# Side chains at the interface of a minibinder and a CoA-binding protein

The target was a CoA-binding protein from Bacteroidota, possibly a single domain of a larger protein. Its site was formed by helices, neighboring loops and a little of a strand, and mixed hydrophobic surface with charged side chains. Every structure and every effect on binding described here was predicted by computer, not measured.

Target sequence: MRTPSGETIVVLGASSKPFRYSYAAVKELAGNGYHVVAIGSTSGMIGDVEIFGSMSPDTKAHTATVYLSPGHQDMYERWLTGGNVKRIIFNPGTENIPLRKKLEEAGVEVIWGCTLVMLSTGGF

Starting minibinder, 66 residues: GEETEEEREEREARRIFRLFEKLLRENPGRSKVEVFQEVVERVRFEFKSGMQLFVARFYREYLLNQ

The two are predicted to dock like this:
Amino acid sequence: MRTPSGETIVVLGASSKPFRYSYAAVKELAGNGYHVVAIGSTSGMIGDVEIFGSMSPDTKAHTATVYLSPGHQDMYERWLTGGNVKRIIFNPGTENIPLRKKLEEAGVEVIWGCTLVMLSTGGF
Amino acid sequence: GEETEEEREEREARRIFRLFEKLLRENPGRSKVEVFQEVVERVRFEFKSGMQLFVARFYREYLLNQ
Repeated sequence: MRTPSGETIVVLGASSKPFRYSYAAVKELAGNGYHVVAIGSTSGMIGDVEIFGSMSPDTKAHTATVYLSPGHQDMYERWLTGGNVKRIIFNPGTENIPLRKKLEEAGVEVIWGCTLVMLSTGGF
Repeated sequence: GEETEEEREEREARRIFRLFEKLLRENPGRSKVEVFQEVVERVRFEFKSGMQLFVARFYREYLLNQ
């Protein structure tokens, strides 16, 4: 199902380093008309998108896309399972089987996917 | 000395990309995206350190046309 333009997308593990996968994802998402909330450990800018060190607990999104290793995902579990997001994409290398089970139990659609490929093929 | 994390990432990314190139040669009728997805499915739990570099390289070489 294609995600409507203008929806909010949270990027977990955003980086301001241009050679990083998550940097490209933030740029491509913004270029496709999405409202991007970029969350990462290092502050900075990706084009006009600011990276924040933490996420407001009031944040709502259509999709969260994960660029964090599994060991760094625990701090987001409460938000992800709390009815704040419809879908989560675990990009290659970020797959977390225990968290996937909890997310599915909470009614969140879970994808082992690649956001950049999904955008390029029209499947985001 | 011992392999750094950066060196491991690069080594794994090179191995993943060689598999991708091999599968491309063996499957000339399949799109680059289809072969990419198969490679990821085969190795996603094996080469975690190199996966992000592999995907970034694939994006630059095959998805970015401008």

The binder's second helix lay against target Pro92, Glu95, Ile97, Trp112, Cys114, Val117 and Thr121. Its third helix shared some of that surface and extended to target Arg20, Tyr21, Ala24 and Glu28. Each mutant was made from, and compared with, the best design so far, called the reference.

## The second helix and the far end of the third

The first replacement was R44H. Binder Arg44 had packed against target Glu95 and Trp112 and formed a salt bridge with the glutamate. Predicted binding was much weaker, and the starting design remained the reference. The mutant could not be placed on the target with confidence. Histidine is shorter than arginine and mostly uncharged, so it probably could not maintain the salt bridge.

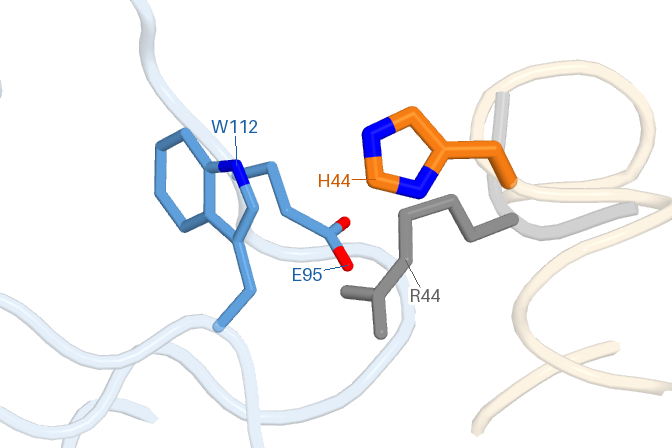
R44H is shown beside target Glu95 and Trp112, with the old side chain gray, the new one orange and target residues blue. The close-ups each come from a single predicted structure, whose polar contacts are dashed; only those that persist from model to model count as bonds in the text.

V33Q and Q37N came together. Binder Val33 had rested on target Thr121, while binder Gln37 only grazed target Val117. The pair greatly weakened predicted binding and was dropped, having produced no reliable model of the complex. Trading a compact hydrophobic side chain for a flexible polar one may have hurt at position 33, but the two effects could not be separated.

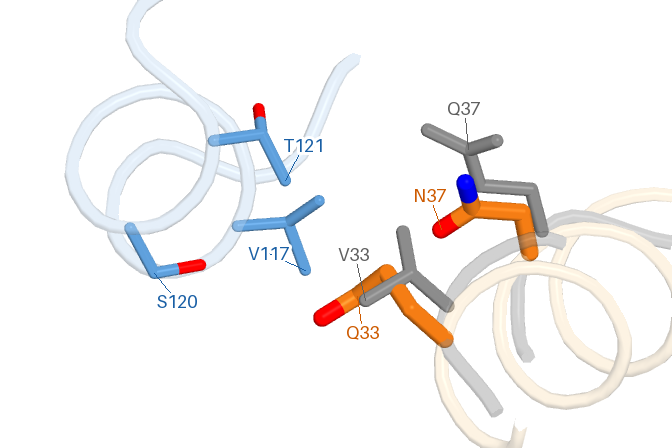
V33Q and Q37N are shown with target Val117, Ser120 and Thr121.

Another mutant combined Y59F and L63I. Binder Tyr59 had lain against target Ala24, Glu28 and Leu116, hydrogen-bonding to Glu28, and binder Leu63 had covered target Val117 and Ser120. Predicted binding was far weaker, so neither was kept. Phe59 held on to Leu116 alone, and Ile63 had no stable partner. Elsewhere, binder Gln37 settled against target Val117, but binder Val33 left target Thr121 and binder Gln52 lost its hydrogen bond to target Arg20. The missing hydroxyl, isoleucine's branch near the backbone, or both could have shifted the fit.

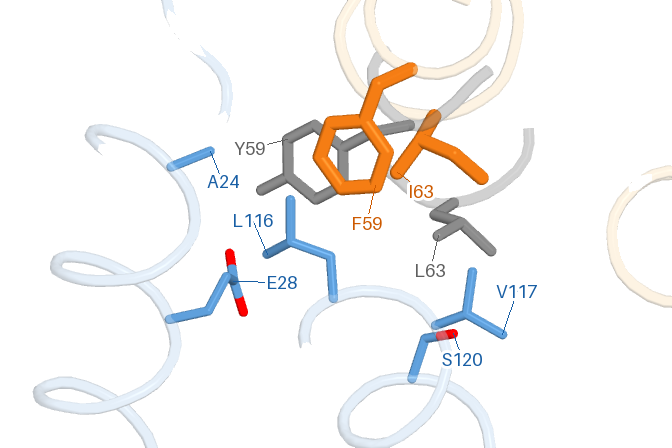
Y59F and L63I are shown with target Ala24, Glu28, Leu116, Val117 and Ser120.

L63M changed only the leucine that sat on target Val117 and Ser120. Predicted binding fell sharply, and the reference stood. Methionine merely brushed Ser120, and the contacts from binder Val33 to target Thr121 and binder Gln52 to target Arg20 again lost their packing and hydrogen bond, respectively. Since neither isoleucine nor methionine reproduced leucine's packing, shape seemed to matter here as well as hydrophobicity.

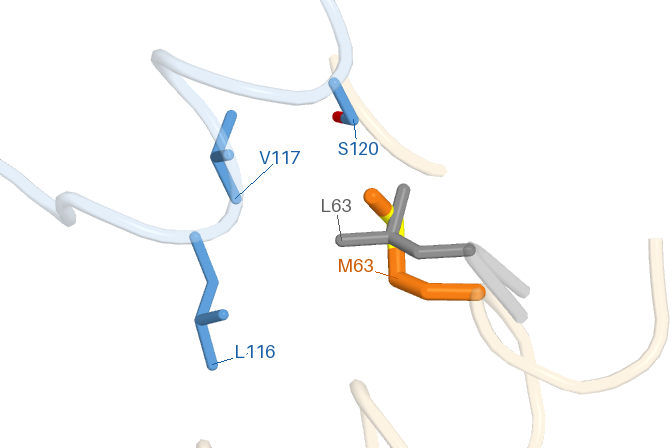
L63M is shown with target Leu116, Val117 and Ser120.

F36L replaced a binder ring that packed against target Cys114 and Val117. The mutant was predicted to bind much more weakly and was set aside. Its position on the target was uncertain. Leucine is also hydrophobic, but probably lacked the size and flat face needed to cover this patch.

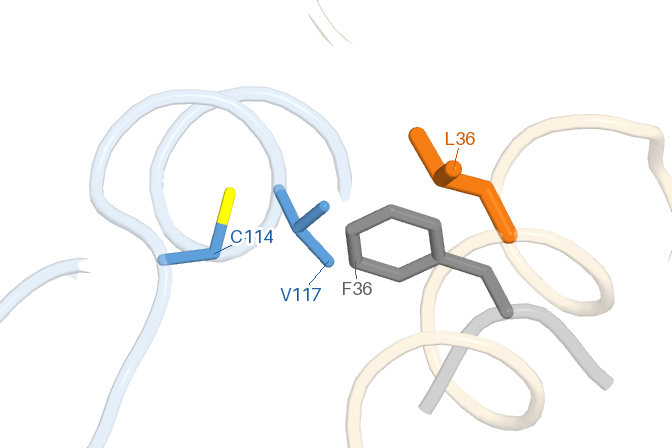
F36L is shown with target Cys114 and Val117.

## The middle of the third helix and its neighbors

In A56G, the old binder alanine had made only glancing contact with target Phe19 and Tyr21. Predicted binding weakened, and the alanine stayed. Glycine made no lasting contact, and binder Phe45 came away from target Ile97. Besides removing a methyl group, glycine loosens a helix, which might account for that distant effect.

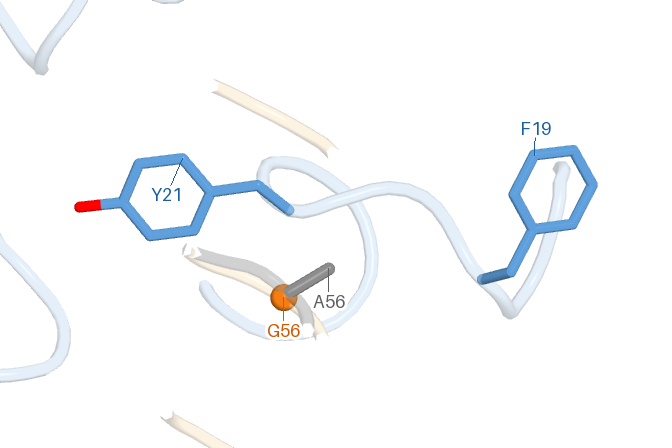
A56G is shown with target Phe19 and Tyr21.

Q52M altered a binder glutamine that packed on target Tyr21 and hydrogen-bonded to target Arg20 and the backbone of target Tyr67. With weaker predicted binding, this mutant did not displace the reference. Methionine lay against target Tyr67 and Thr94 instead, and binder Val33 lost touch with target Thr121. The new packing apparently did not make up for losing a polar partner for Arg20.

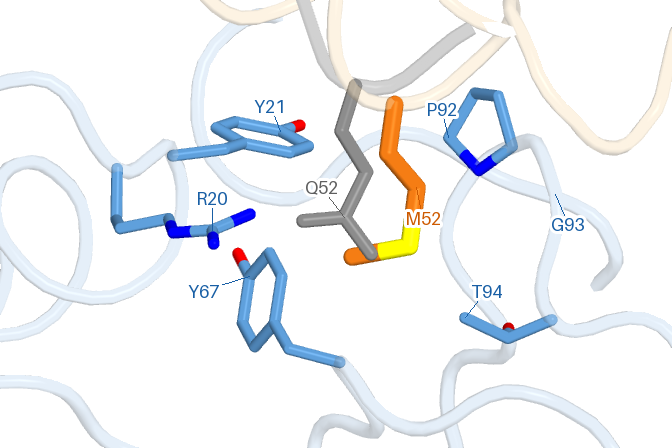
Q52M is shown among target Arg20, Tyr21, Tyr67 and Thr94.

Next door was M51I, where the binder's methionine had stretched across target Pro92 and Gly93. Predicted binding was weaker, and methionine was retained. Isoleucine reached only Pro92, while binder Phe45 lost target Ile97 and binder Gln52 lost its hydrogen bond to target Arg20. A long, flexible chain probably followed this loop better than a short, branched one.

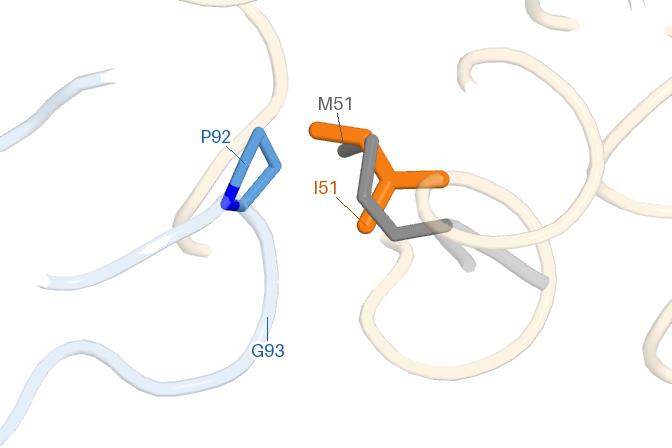
M51I is shown with target Pro92 and Gly93.

Q37K was paired with V55I. Binder Gln37 had skimmed target Val117, and binder Val55 had nestled against target Tyr21 and Pro92. Together they made predicted binding much weaker and were discarded. Lys37 still only skimmed Val117, and Ile55 kept Pro92 but lost Tyr21. Binder Val33's packing on target Thr121 and binder Gln52's hydrogen bond to target Arg20 also disappeared. The extra carbon at position 55 may have crowded a snug space, though the lysine could have contributed.

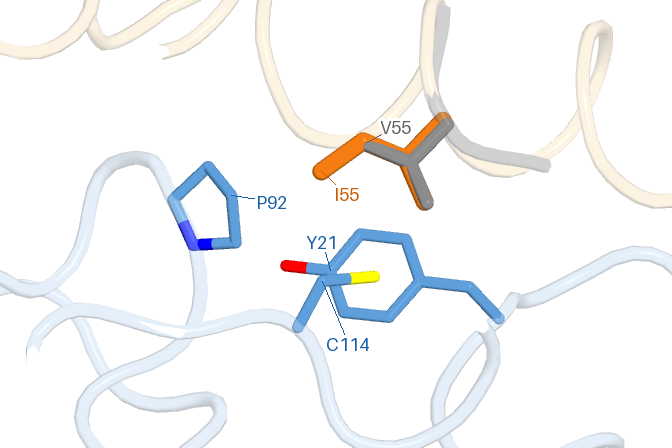
V55I is shown with target Tyr21, Pro92 and Cys114.

## Around target Glu95 and Arg20

E9Q and R44I each removed a charge. Glu9, in the binder's first helix, had lightly touched target Arg20, and binder Arg44 had packed on target Trp112 and paired with target Glu95. Predicted binding was far weaker, leaving the reference unchanged. No dependable binding geometry emerged. Isoleucine cannot form a salt bridge, so the result agreed with R44H, although E9Q may have added to the loss.

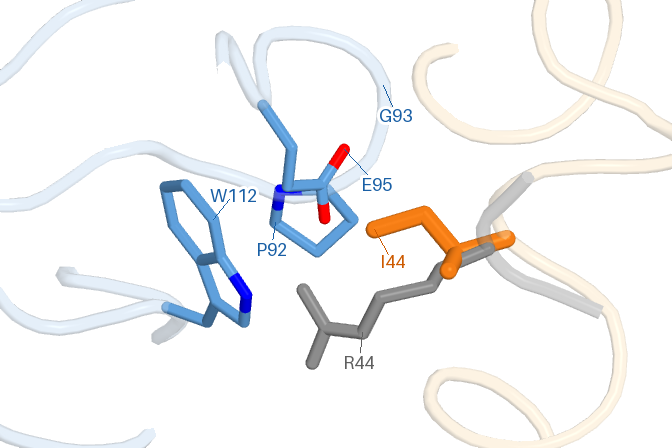
R44I, laid onto the reference's pose, is shown with target Pro92, Gly93, Glu95 and Trp112.

Q52D returned to the binder glutamine that touched target Tyr21 and hydrogen-bonded to target Arg20 and the Tyr67 backbone. Predicted binding became stronger, and this mutant became the reference. Aspartate packed against Arg20 and Tyr21, formed a salt bridge with Arg20 and hydrogen-bonded to the backbone of Tyr21. Its short carboxylate could evidently meet both a positive side chain and a backbone NH, which likely outweighed giving up Tyr67.

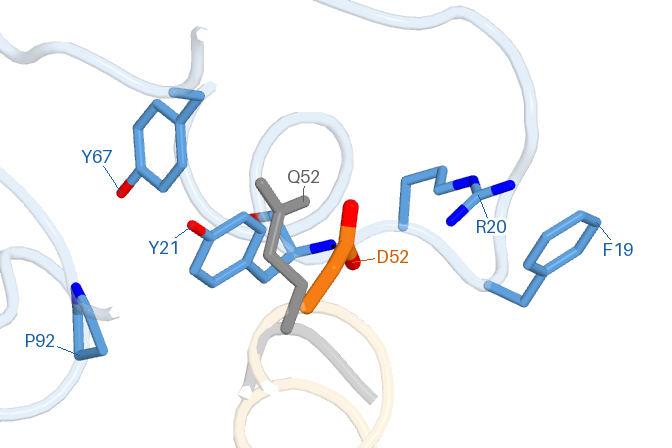
Q52D is shown with target Phe19, Arg20, Tyr21, Tyr67 and Pro92.

## Along the third helix and at the rim

R14E, in the first helix, was combined with K48H, near the start of the third. Neither old binder residue had a persistent contact with the target. The mutant had stronger predicted binding, and both replacements joined Asp52 in the reference. The new residues made no persistent contact either, so the contacts did not explain the gain. The binder's more negative charge might have helped, but neither replacement could be credited separately.

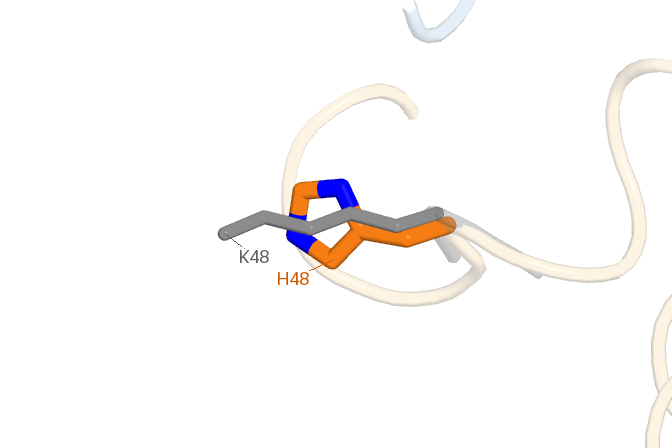
K48H is shown with no target residue close enough to be drawn.

D52I and V55L were then made together. Binder Asp52 had supplied the salt bridge to target Arg20 and the hydrogen bond to the Tyr21 backbone, while binder Val55 packed on target Tyr21 and Pro92. Predicted binding dropped steeply, and the pair was rejected. The complex could not be modelled convincingly. Isoleucine can make neither of those polar bonds, and leucine may have been too bulky at position 55, so either could have been responsible.

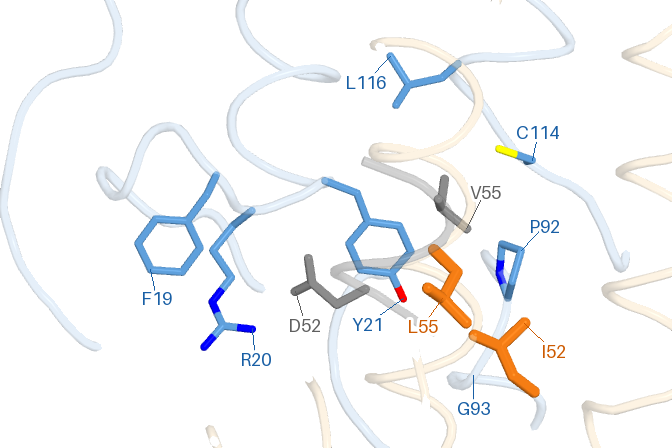
D52I and V55L, laid onto the reference's pose, are shown with target Arg20, Tyr21, Pro92 and nearby residues.

L53M concerned a binder leucine that leaned on target Phe19 in the reference. The result was weaker predicted binding, so leucine remained. Methionine found no consistent contact, perhaps because its more mobile chain settled less readily against the ring.

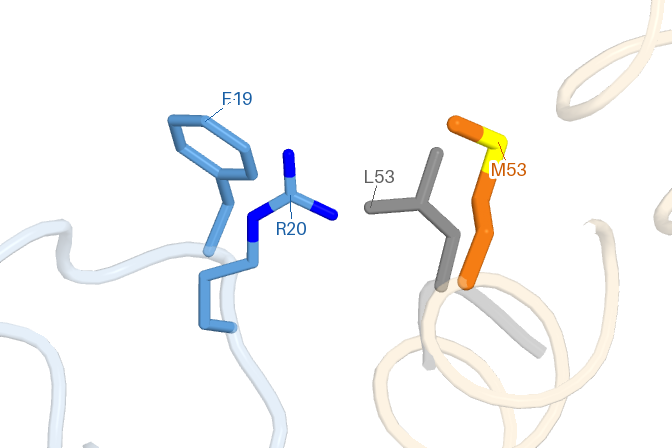
L53M is shown with target Phe19 and Arg20.

Y59F was now made alone, at the binder tyrosine that packed on target Ala24, Glu28 and Leu116 and hydrogen-bonded to Glu28. Predicted binding was much weaker, and the reference kept its tyrosine. Phenylalanine preserved the packing but lost the hydrogen bond. Because the side chains differ only by a hydroxyl, this comparison pointed to that bond as an important anchor. It also suggested that Y59F could have accounted for much of the loss when paired with L63I.

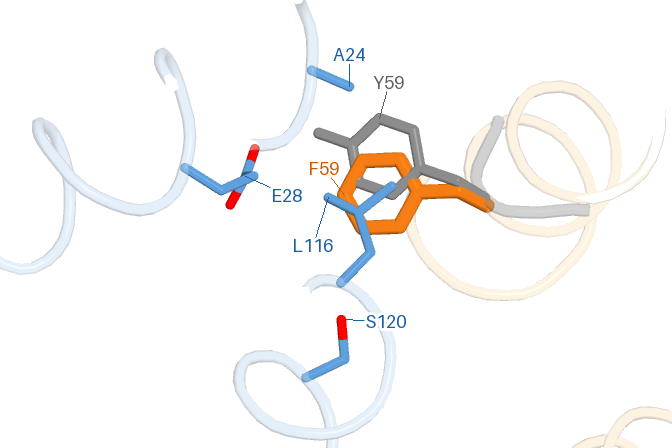
Y59F is shown with target Ala24, Glu28, Leu116 and Ser120.

Q37L placed a hydrophobic side chain where binder Gln37 had just reached target Val117. Predicted binding was essentially unchanged, and the replacement was not adopted. Leucine did pack on Val117, but binder Val33 lost target Thr121, so one contact may simply have been traded for another.

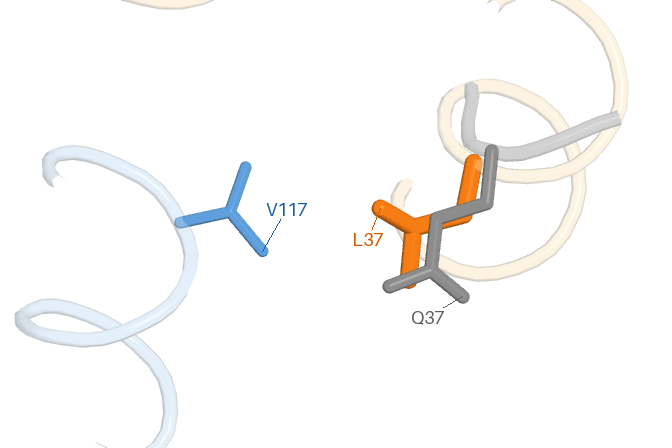
Q37L is shown with target Val117.

H48P replaced the binder histidine introduced earlier, which had no regular partner on the target. Predicted binding strengthened, making this mutant the reference. Proline packed on target Gly93, and binder Phe45 gained contact with target Trp112. Proline often suits the first turn of a helix, and its rigid ring may have steadied this corner while fitting closely against a residue with no side chain.

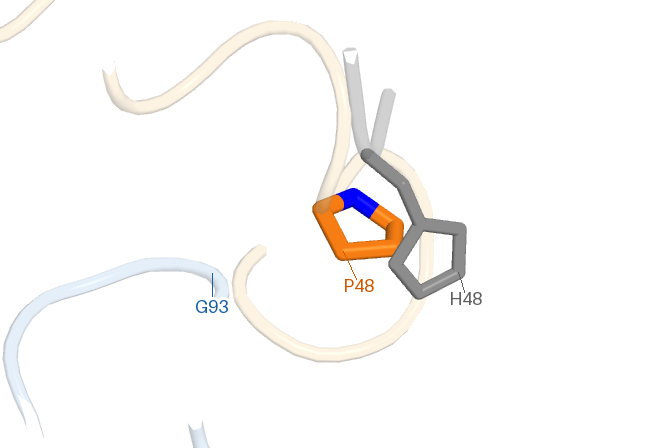
H48P is shown with target Gly93.

## The whole interface

That last mutant was the best overall, differing from the start by R14E, K48P and Q52D. Its predicted binding was much stronger than the starting design's, and its interface was modelled with confidence. In that model, binder Glu9 also formed a salt bridge with target Arg20, binder Ala56 packed on target Tyr21, and binder Leu63 reached target Leu116.

Final minibinder: GEETEEEREEREAERIFRLFEKLLRENPGRSKVEVFQEVVERVRFEFPSGMDLFVARFYREYLLNQ

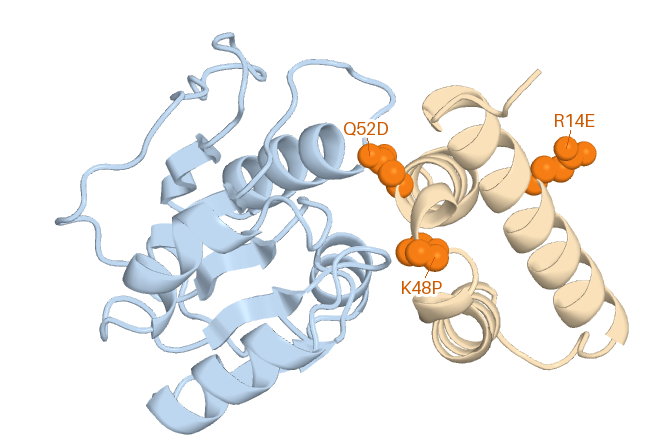
The final complex is shown with the target pale blue, the binder pale orange and the side chains that differ from the start as orange spheres.

The predictions favored a binder that gave the site's charged residues suitable partners: aspartate at binder position 52 for target Arg20, arginine at 44 for target Glu95, and a tyrosine hydroxyl at 59 for target Glu28.

Around those anchors, they favored closely fitted hydrophobic side chains. Binder Phe36 and Leu63 covered the surface around target Val117, binder Pro48 and Met51 met the loop at target Gly93, and binder Leu53 and Ala56 suited target Phe19 and Tyr21. Valine seemed appropriate at binder positions 33 and 55, though both were changed only alongside other replacements. Binder Val40 and Phe45 contributed packing but were never varied, while position 37 tolerated leucine without benefit.

The predictions argued against removing the polar anchors, shrinking the ring at position 36 or putting glycine at 56. They also disfavored seemingly conservative swaps among leucine, isoleucine and methionine at binder positions 51, 53 and 63, where this target appeared to want a particular shape.